# Side-chain changes in a nanobody designed against a MerR family regulator

The target was a MerR family transcriptional regulator from Pseudomonadota, possibly just one domain of it.

Target sequence: MQIGQLIARSGASAKAIRLYESRGLLGPVPRRGTYRCYDMSHLERLLLIRQAQSVGFSLAELEPLLRGVDTPDWALLRQHLQAKRQAVRAELVRLRRLDARLGEVDEEIARCLADTARADDVLCNTSAPSVA

Starting nanobody, numbered sequentially along the chain: EVQLQESGGGLVQAGGSLRLSCAASGSISSNNVMGWYRQAPGKQREVVAVINPDGGTYYVDSVKGRFTISRDNAKNTVYLQMNSLKPEDTAVYYCNVIRVFPPFREEWGKGTLVTVSS

A model of the two together, with the target as the first chain:
């Protein structure tokens, strides 16, 4: 297939495809005259690279897995993926704790405003807001 | 294996609309590229639209602004909303699924005929 079909099927730009090729990530690309000839193996590699980047892999991380080999090092890719999942899980815990803290601050302010309205006093409005 | 079932094809007047859908059977992750391809008589199969797992889309220039691809990952279903249909859109439309991570597998539907009369 020509580069136009590779672009269409992958959603990658011509610039991105040529970058991956120049880095050796697509494997060998035969030529017919001046035209590059891509096949399903190139499409599979291209899709792998794009999806790995979408979940946080850099090209530098992918190069040792893909460069100069017929078959990607799937075991090593799994190890890197598991490490990224652990990092994401830690971030989810952090964000959940932050959400709970924001909820507590919101409730404190709401209580203060309700009490101030009854007491006919604006202490909450004249005092500094709760610390974030 | 993954099996694909298309629906929504038929006969429509030029300027009309159709919505194609394609359900992928089996328990597959949302990490797949889904797409619609078409083949007019005597022509090679061509891409119409593709949707990536992250929601990124591609359209062939001839359908941009008229066709919309979307996906429902919970149902493993891809849709093609086809508006402002033209006679040159007449073709058999094929659903396609490519698994992004191994094992790499490309699955095709059996196709659904769309006929746009002038």

All structures and binding effects described here were predicted by computation, and none was measured.

## Variant 1

The nanobody received glutamate in place of Tyr58 in CDR2, plus histidine in place of Val100 and tyrosine in place of Phe104 in CDR3. The original residues lay against the target's Ala8, Gln51 and Glu44, respectively.

Predicted binding was sharply reduced, and no reliable complex emerged. Making all these contact residues more polar may have been costly, but the individual effects could not be separated.

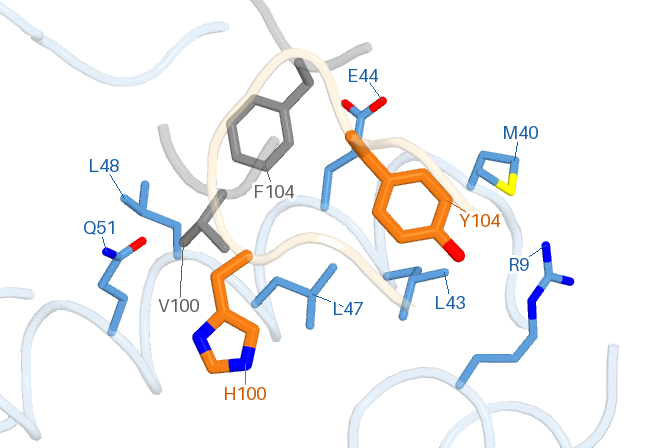
Tyrosine in place of Phe104 and histidine in place of Val100 near the target's Glu44, Leu47 and Gln51, with old side chains gray, new ones orange and target residues blue. Each close-up shows one of several predicted models, with close polar atoms joined by dashes; some don't hold up in repeat predictions, and the text doesn't count them.

## Variant 2

Serine in place of Pro53 in CDR2 came with leucine in place of Ile98 in CDR3. The proline had touched the target's Gln51, and the isoleucine its Leu47.

Predicted binding was essentially unchanged, so the starting design remained the incumbent, the best so far. Ser53 hydrogen-bonded to Gln51, Leu98 kept the hydrophobic contact, and the binder's Asp54 gained a salt bridge with the target's Arg50. New polar contacts may simply repay the cost of displacing water.

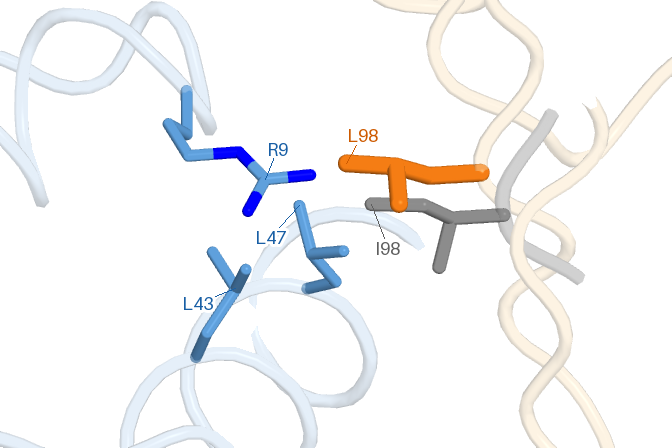
Leucine in place of Ile98, with the target's Arg9, Leu43 and Leu47.

## Variant 3

This variant had arginine in place of Asp54, which grazed the target's Ser54, and valine in place of Ile98, which met its Leu47.

It ranked far lower and could not be placed confidently on the target. A positive charge near the target's Arg50 may have been repelled, and the shorter valine may have reached Leu47 poorly.

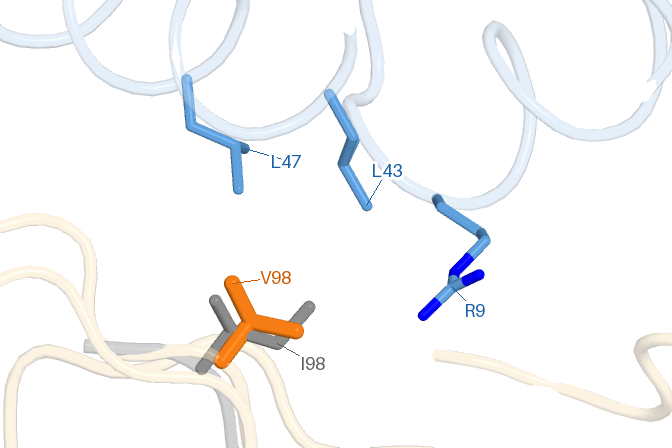
Valine in place of Ile98, with the target's Arg9, Leu43 and Leu47.

## Variant 4

The changes were asparagine in place of Tyr58, beside the target's Ala8, and tyrosine in place of Pro102, a CDR3 residue resting on its Trp74.

Predicted binding improved, making this the incumbent. Asn58 hydrogen-bonded to the backbone of Ala8 and touched the target's Gly11, while Tyr102 stayed against Trp74. The binder's Val100 also reached the target's Leu48. A small amide plausibly suited the exposed backbone at this helix end, although either change could have supplied the gain.

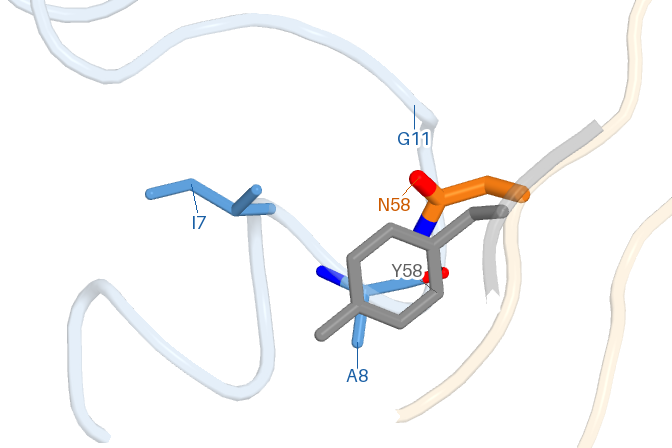
Asparagine in place of Tyr58, with the target's Ile7, Ala8 and Gly11.

## Variant 5

CDR3 took isoleucine in place of Tyr102 and asparagine in place of Phe104. The tyrosine had contacted the target's Trp74, and the phenylalanine its Met40 and Glu44.

The pair was predicted to impair binding and was dropped. Ile102 hardly reached Trp74, and Asn104 kept Glu44 but lost Met40. Losing the broad aromatic surfaces probably outweighed new contacts elsewhere, including one between the binder's Pro103 and Trp74.

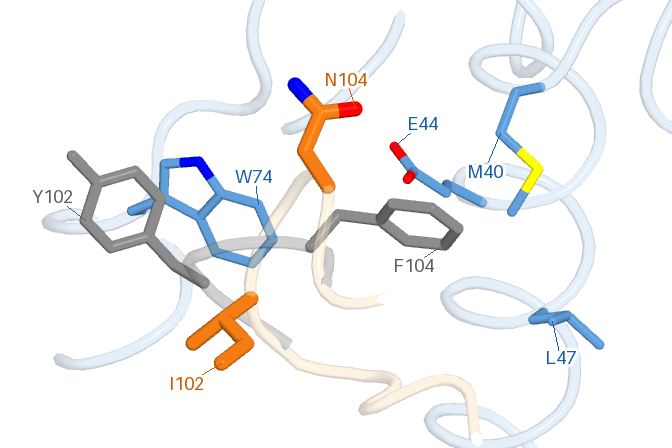
Asparagine in place of Phe104 and isoleucine in place of Tyr102, with the target's Met40, Glu44, Leu47 and Trp74.

## Variant 6

Histidine in place of Asn52 in CDR2 accompanied arginine in place of Ile98 and proline in place of Tyr102, a reversion. Asn52 had only brushed the target's Ser10 and Gln51, while Ile98 touched its Leu47 and Tyr102 its Trp74.

This ranked higher and became the incumbent. His52 hydrogen-bonded to the Ser10 backbone and lay against the target's Arg50, and Pro102 met Trp74. The binder's Asp54 formed a salt bridge with Arg50, and its Asn31 made a backbone hydrogen bond to Gln51.

Arg98, however, sat near the like charge of the target's Arg9, which lost its hydrogen bond with the binder's Tyr37. A closer fit of CDR2 may have more than compensated.

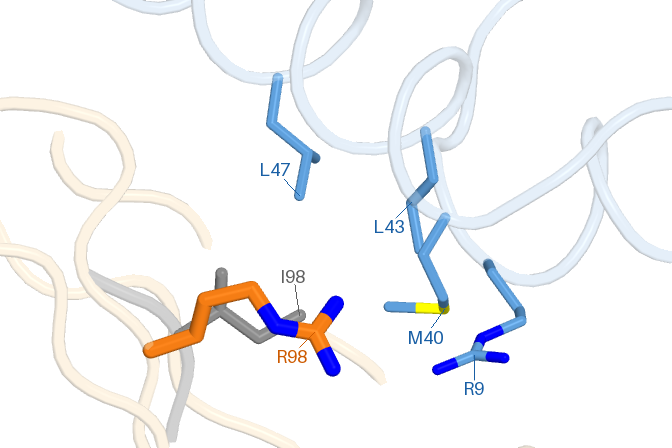
Arginine in place of Ile98, with the target's Arg9, Met40, Leu43 and Leu47.

## Variant 7

CDR2 received aspartate in place of Val50, which skimmed the target's Arg9, and glutamine in place of Asp54, which paired with its Arg50 and touched its Ser54.

Predicted binding fell steeply, leaving no dependable pose. Neutral glutamine could not preserve the salt bridge, and a partly buried aspartate may have added a penalty.

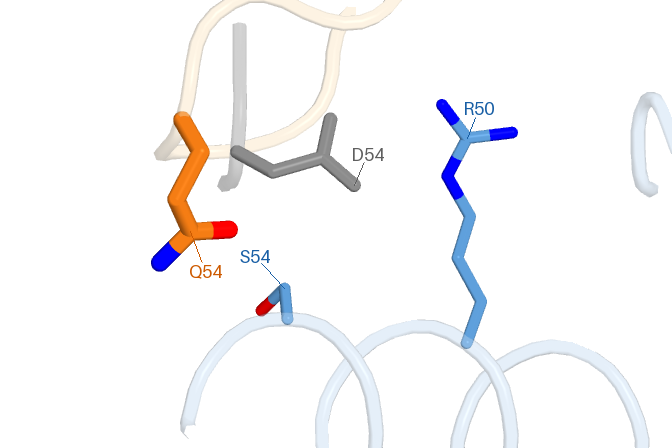
Glutamine in place of Asp54, laid onto the earlier design's pose, with the target's Arg50 and Ser54.

## Variant 8

Next came valine in place of Pro53, adjacent to the target's Gln51, and methionine in place of Phe104, which by now leaned on its Trp74.

The variant ranked below the incumbent. Val53 still touched Gln51, but Met104 found no lasting partner, and the hydrogen bonds from the binder's Asn31 and Asn58 disappeared. Replacing rigid rings may have loosened both loops.

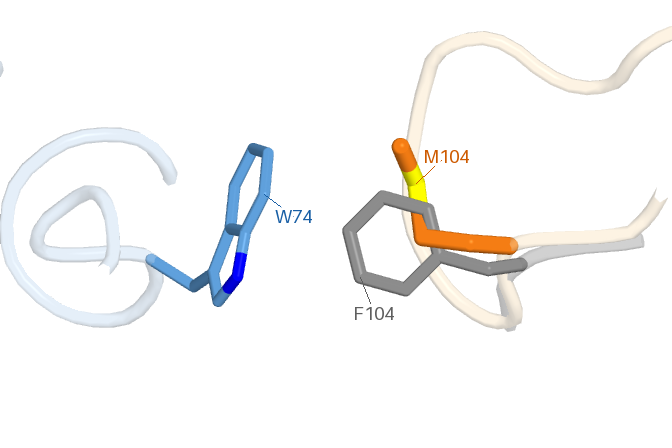
Methionine in place of Phe104, with the target's Trp74.

## Variant 9

This design carried aspartate in place of Arg98 and tyrosine in place of Phe101, both in CDR3. The arginine had been close to the target's Arg9, and the phenylalanine nestled among its Leu48, Gln51, Trp74 and Leu77.

A large loss of binding was predicted. Asp98 formed a salt bridge with Arg9, as did the binder's Glu106, but Tyr101 made only glancing contact with Trp74. Attractive charge pairs were evidently not enough. Aspartate may have been poorly suited to a position also near the target's Leu47 and acidic Glu44.

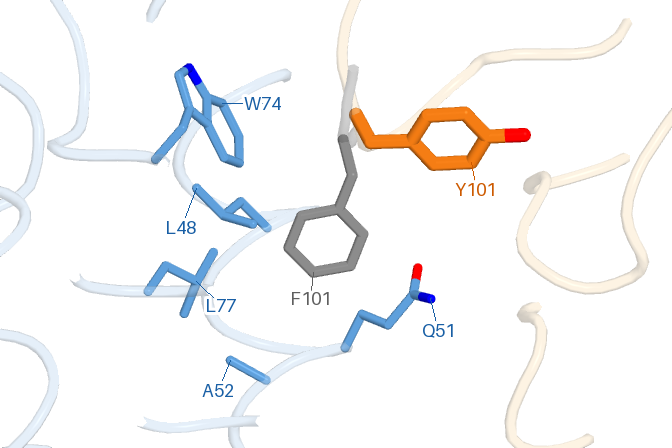
Tyrosine in place of Phe101, with the target's Leu48, Gln51, Trp74 and Leu77.

## Variant 10

Tryptophan in place of Asp54 was combined with histidine in place of Val100. The aspartate had engaged the target's Arg50 and Ser54, and the valine its Leu47, Leu48 and Gln51.

The design ranked much lower, with no credible docked arrangement. Tryptophan removed the charge that complemented Arg50, and histidine may have been too bulky and polar for the leucine patch.

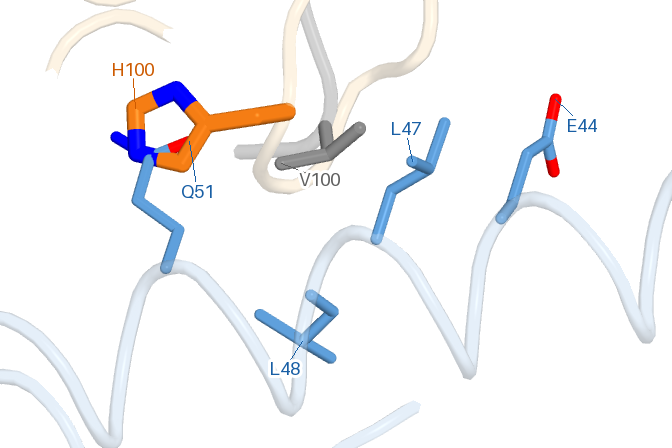
Histidine in place of Val100, laid onto the earlier design's pose, with the target's Glu44, Leu47, Leu48 and Gln51.

## Variant 11

Here the binder had tyrosine in place of Asn58 and leucine in place of Phe101. Asn58 had bonded to the target's Ala8 backbone, while Phe101 spanned the patch around its Leu48 and Trp74.

Predicted binding was reduced. Tyr58 touched Ala8 without the hydrogen bond, and Leu101 retained only faint contact with Leu48. The binder's Val100 also lost Leu48, suggesting that CDR3 sat less snugly without an aromatic ring at 101.

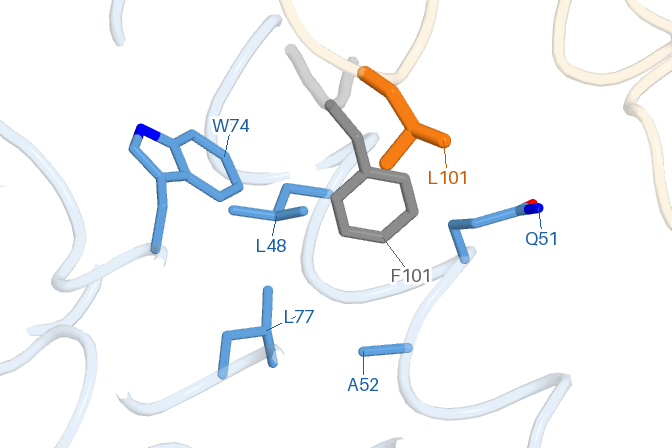
Leucine in place of Phe101, with the target's Leu48, Gln51, Trp74 and Leu77.

## Variant 12

Glutamate in place of Gly56 in CDR2 was paired with threonine in place of Val100. The glycine had only just reached the target's Arg50, and the valine contacted its Leu47, Leu48 and Gln51.

These changes were predicted to impair binding severely. Glu56 made a salt bridge with Arg50, and Thr100 hydrogen-bonded to Gln51 while keeping Leu47. However, Thr100 lost Leu48, and the binder's Asn58 lost its backbone bond. A hydroxyl beside the leucines, or strain from replacing a flexible glycine, could explain the drop.

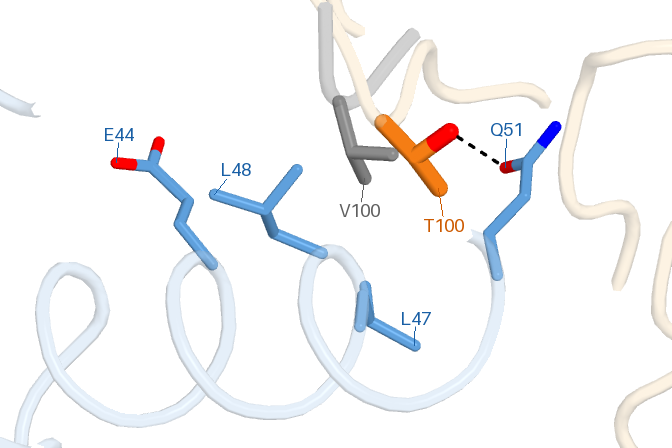
Threonine in place of Val100, with the target's Glu44, Leu47, Leu48 and Gln51.

## Variant 13

The nanobody took serine in place of Gly56, at the edge of the target's Arg50, and tyrosine in place of Arg98, near its Arg9.

It ranked lower than the incumbent. Ser56 hydrogen-bonded to Arg50, while Tyr98 bonded to the target's Glu44 and lay against its Leu47. These favorable-looking contacts did not explain the result.

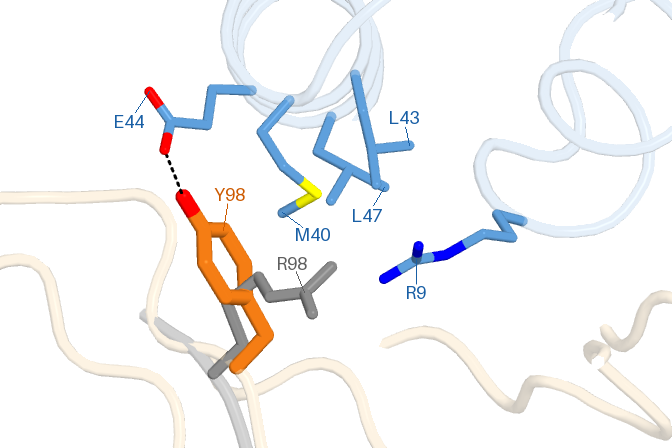
Tyrosine in place of Arg98, with the target's Arg9, Glu44 and Leu47.

## Variant 14

Both changes faced the target's Arg50: glutamate in place of Asp54, its salt-bridge partner, and glutamine in place of Gly56, a marginal contact.

Predicted binding was greatly reduced, and the binder's placement became uncertain. Glutamate preserved the charge, so side-chain length at 54 or the backbone freedom of glycine at 56 may have mattered.

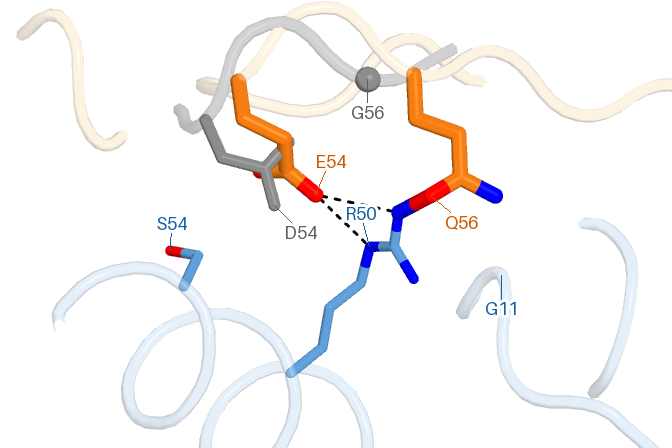
Glutamate in place of Asp54 and glutamine in place of Gly56, with the target's Gly11, Arg50 and Ser54.

## Variant 15

This variant combined isoleucine in place of Asn31 in CDR1, glutamine in place of Gly56 and glutamate in place of Pro102. Asn31 had made a backbone hydrogen bond with the target's Gln51, Gly56 grazed its Arg50, and Pro102 rested on its Trp74.

The ranking dropped a long way, and no convincing complex was found. Glycine's loss was again a suspect, as was a charge placed against the tryptophan ring.

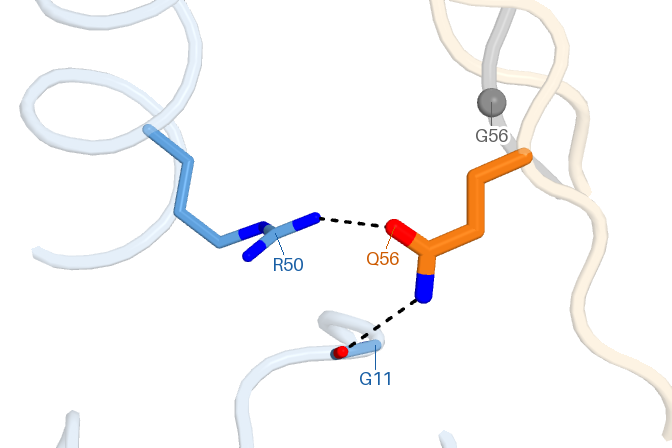
Glutamine in place of Gly56, with the target's Gly11 and Arg50.

## Variant 16

The changes were isoleucine in place of Val33 in CDR1 and tyrosine in place of Phe101. Val33 had lacked a consistent target contact, whereas Phe101 touched the target's Leu48, Gln51, Trp74 and Leu77.

Predicted binding improved, and both changes were kept. Ile33 reached the target's Leu47, and Tyr101 lay against Trp74. The binder's His52 also hydrogen-bonded to the target's Arg50, and its Val100 touched Glu44. Isoleucine's extra carbon plausibly filled a gap, though neither change was tested alone. Tyr101 had also appeared in variant 9, so that loss probably reflected Asp98 or the pairing.

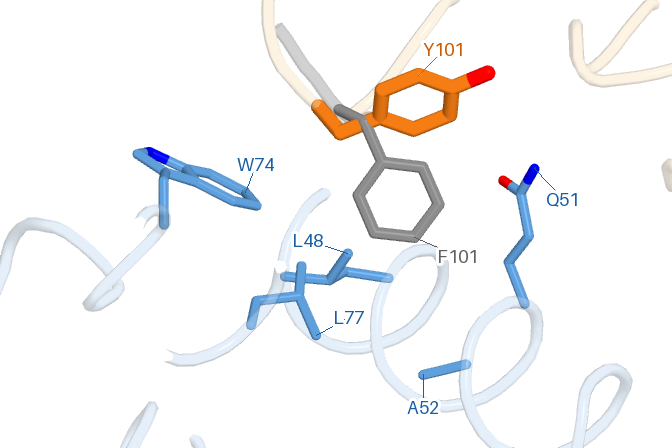
Tyrosine in place of Phe101, with the target's Leu48, Gln51, Trp74 and Leu77.

## What the predictions favor

Variant 16 was the best design overall and ranked far above the start. Its confidently predicted interface carried Ile33, His52, Asn58, Arg98 and Tyr101 as the retained changes.

Final sequence: EVQLQESGGGLVQAGGSLRLSCAASGSISSNNIMGWYRQAPGKQREVVAVIHPDGGTNYVDSVKGRFTISRDNAKNTVYLQMNSLKPEDTAVYYCNVRRVYPPFREEWGKGTLVTVSS

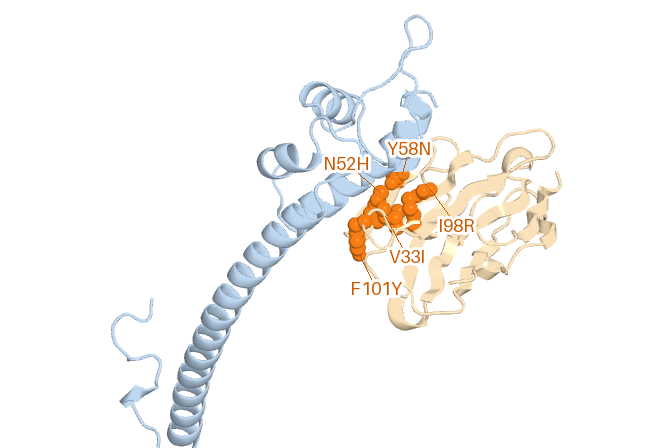
The whole final complex, with the target pale blue, the binder pale orange and side chains that differ from the start as orange spheres.

Because changes always came in groups, preferences at single positions remain inferences. The predictions favored compact hydrophobic binder residues, Ile33 and Val100, against the target's Leu47 and Leu48 patch. They also favored rings around its Trp74: an aromatic at 101, proline or tyrosine at 102, and phenylalanine at 104.

On the polar side, they favored the binder's His52 and Asp54 at the target's Arg50, a small amide at 58 for its Ala8 backbone, and Asn31 and Pro53 beside its Gln51. The binder's Arg98 ultimately formed a salt bridge with the target's Glu44, while framework Val47 covered Ala8 and Arg9.

The modelled results argued against replacing the binder's Asp54 or Gly56, putting a polar residue at 100, or giving up the aromatics at 101 and 104, since every variant that did so ranked lower. They also warned against adding salt bridges or hydrogen bonds at the expense of hydrophobic fit.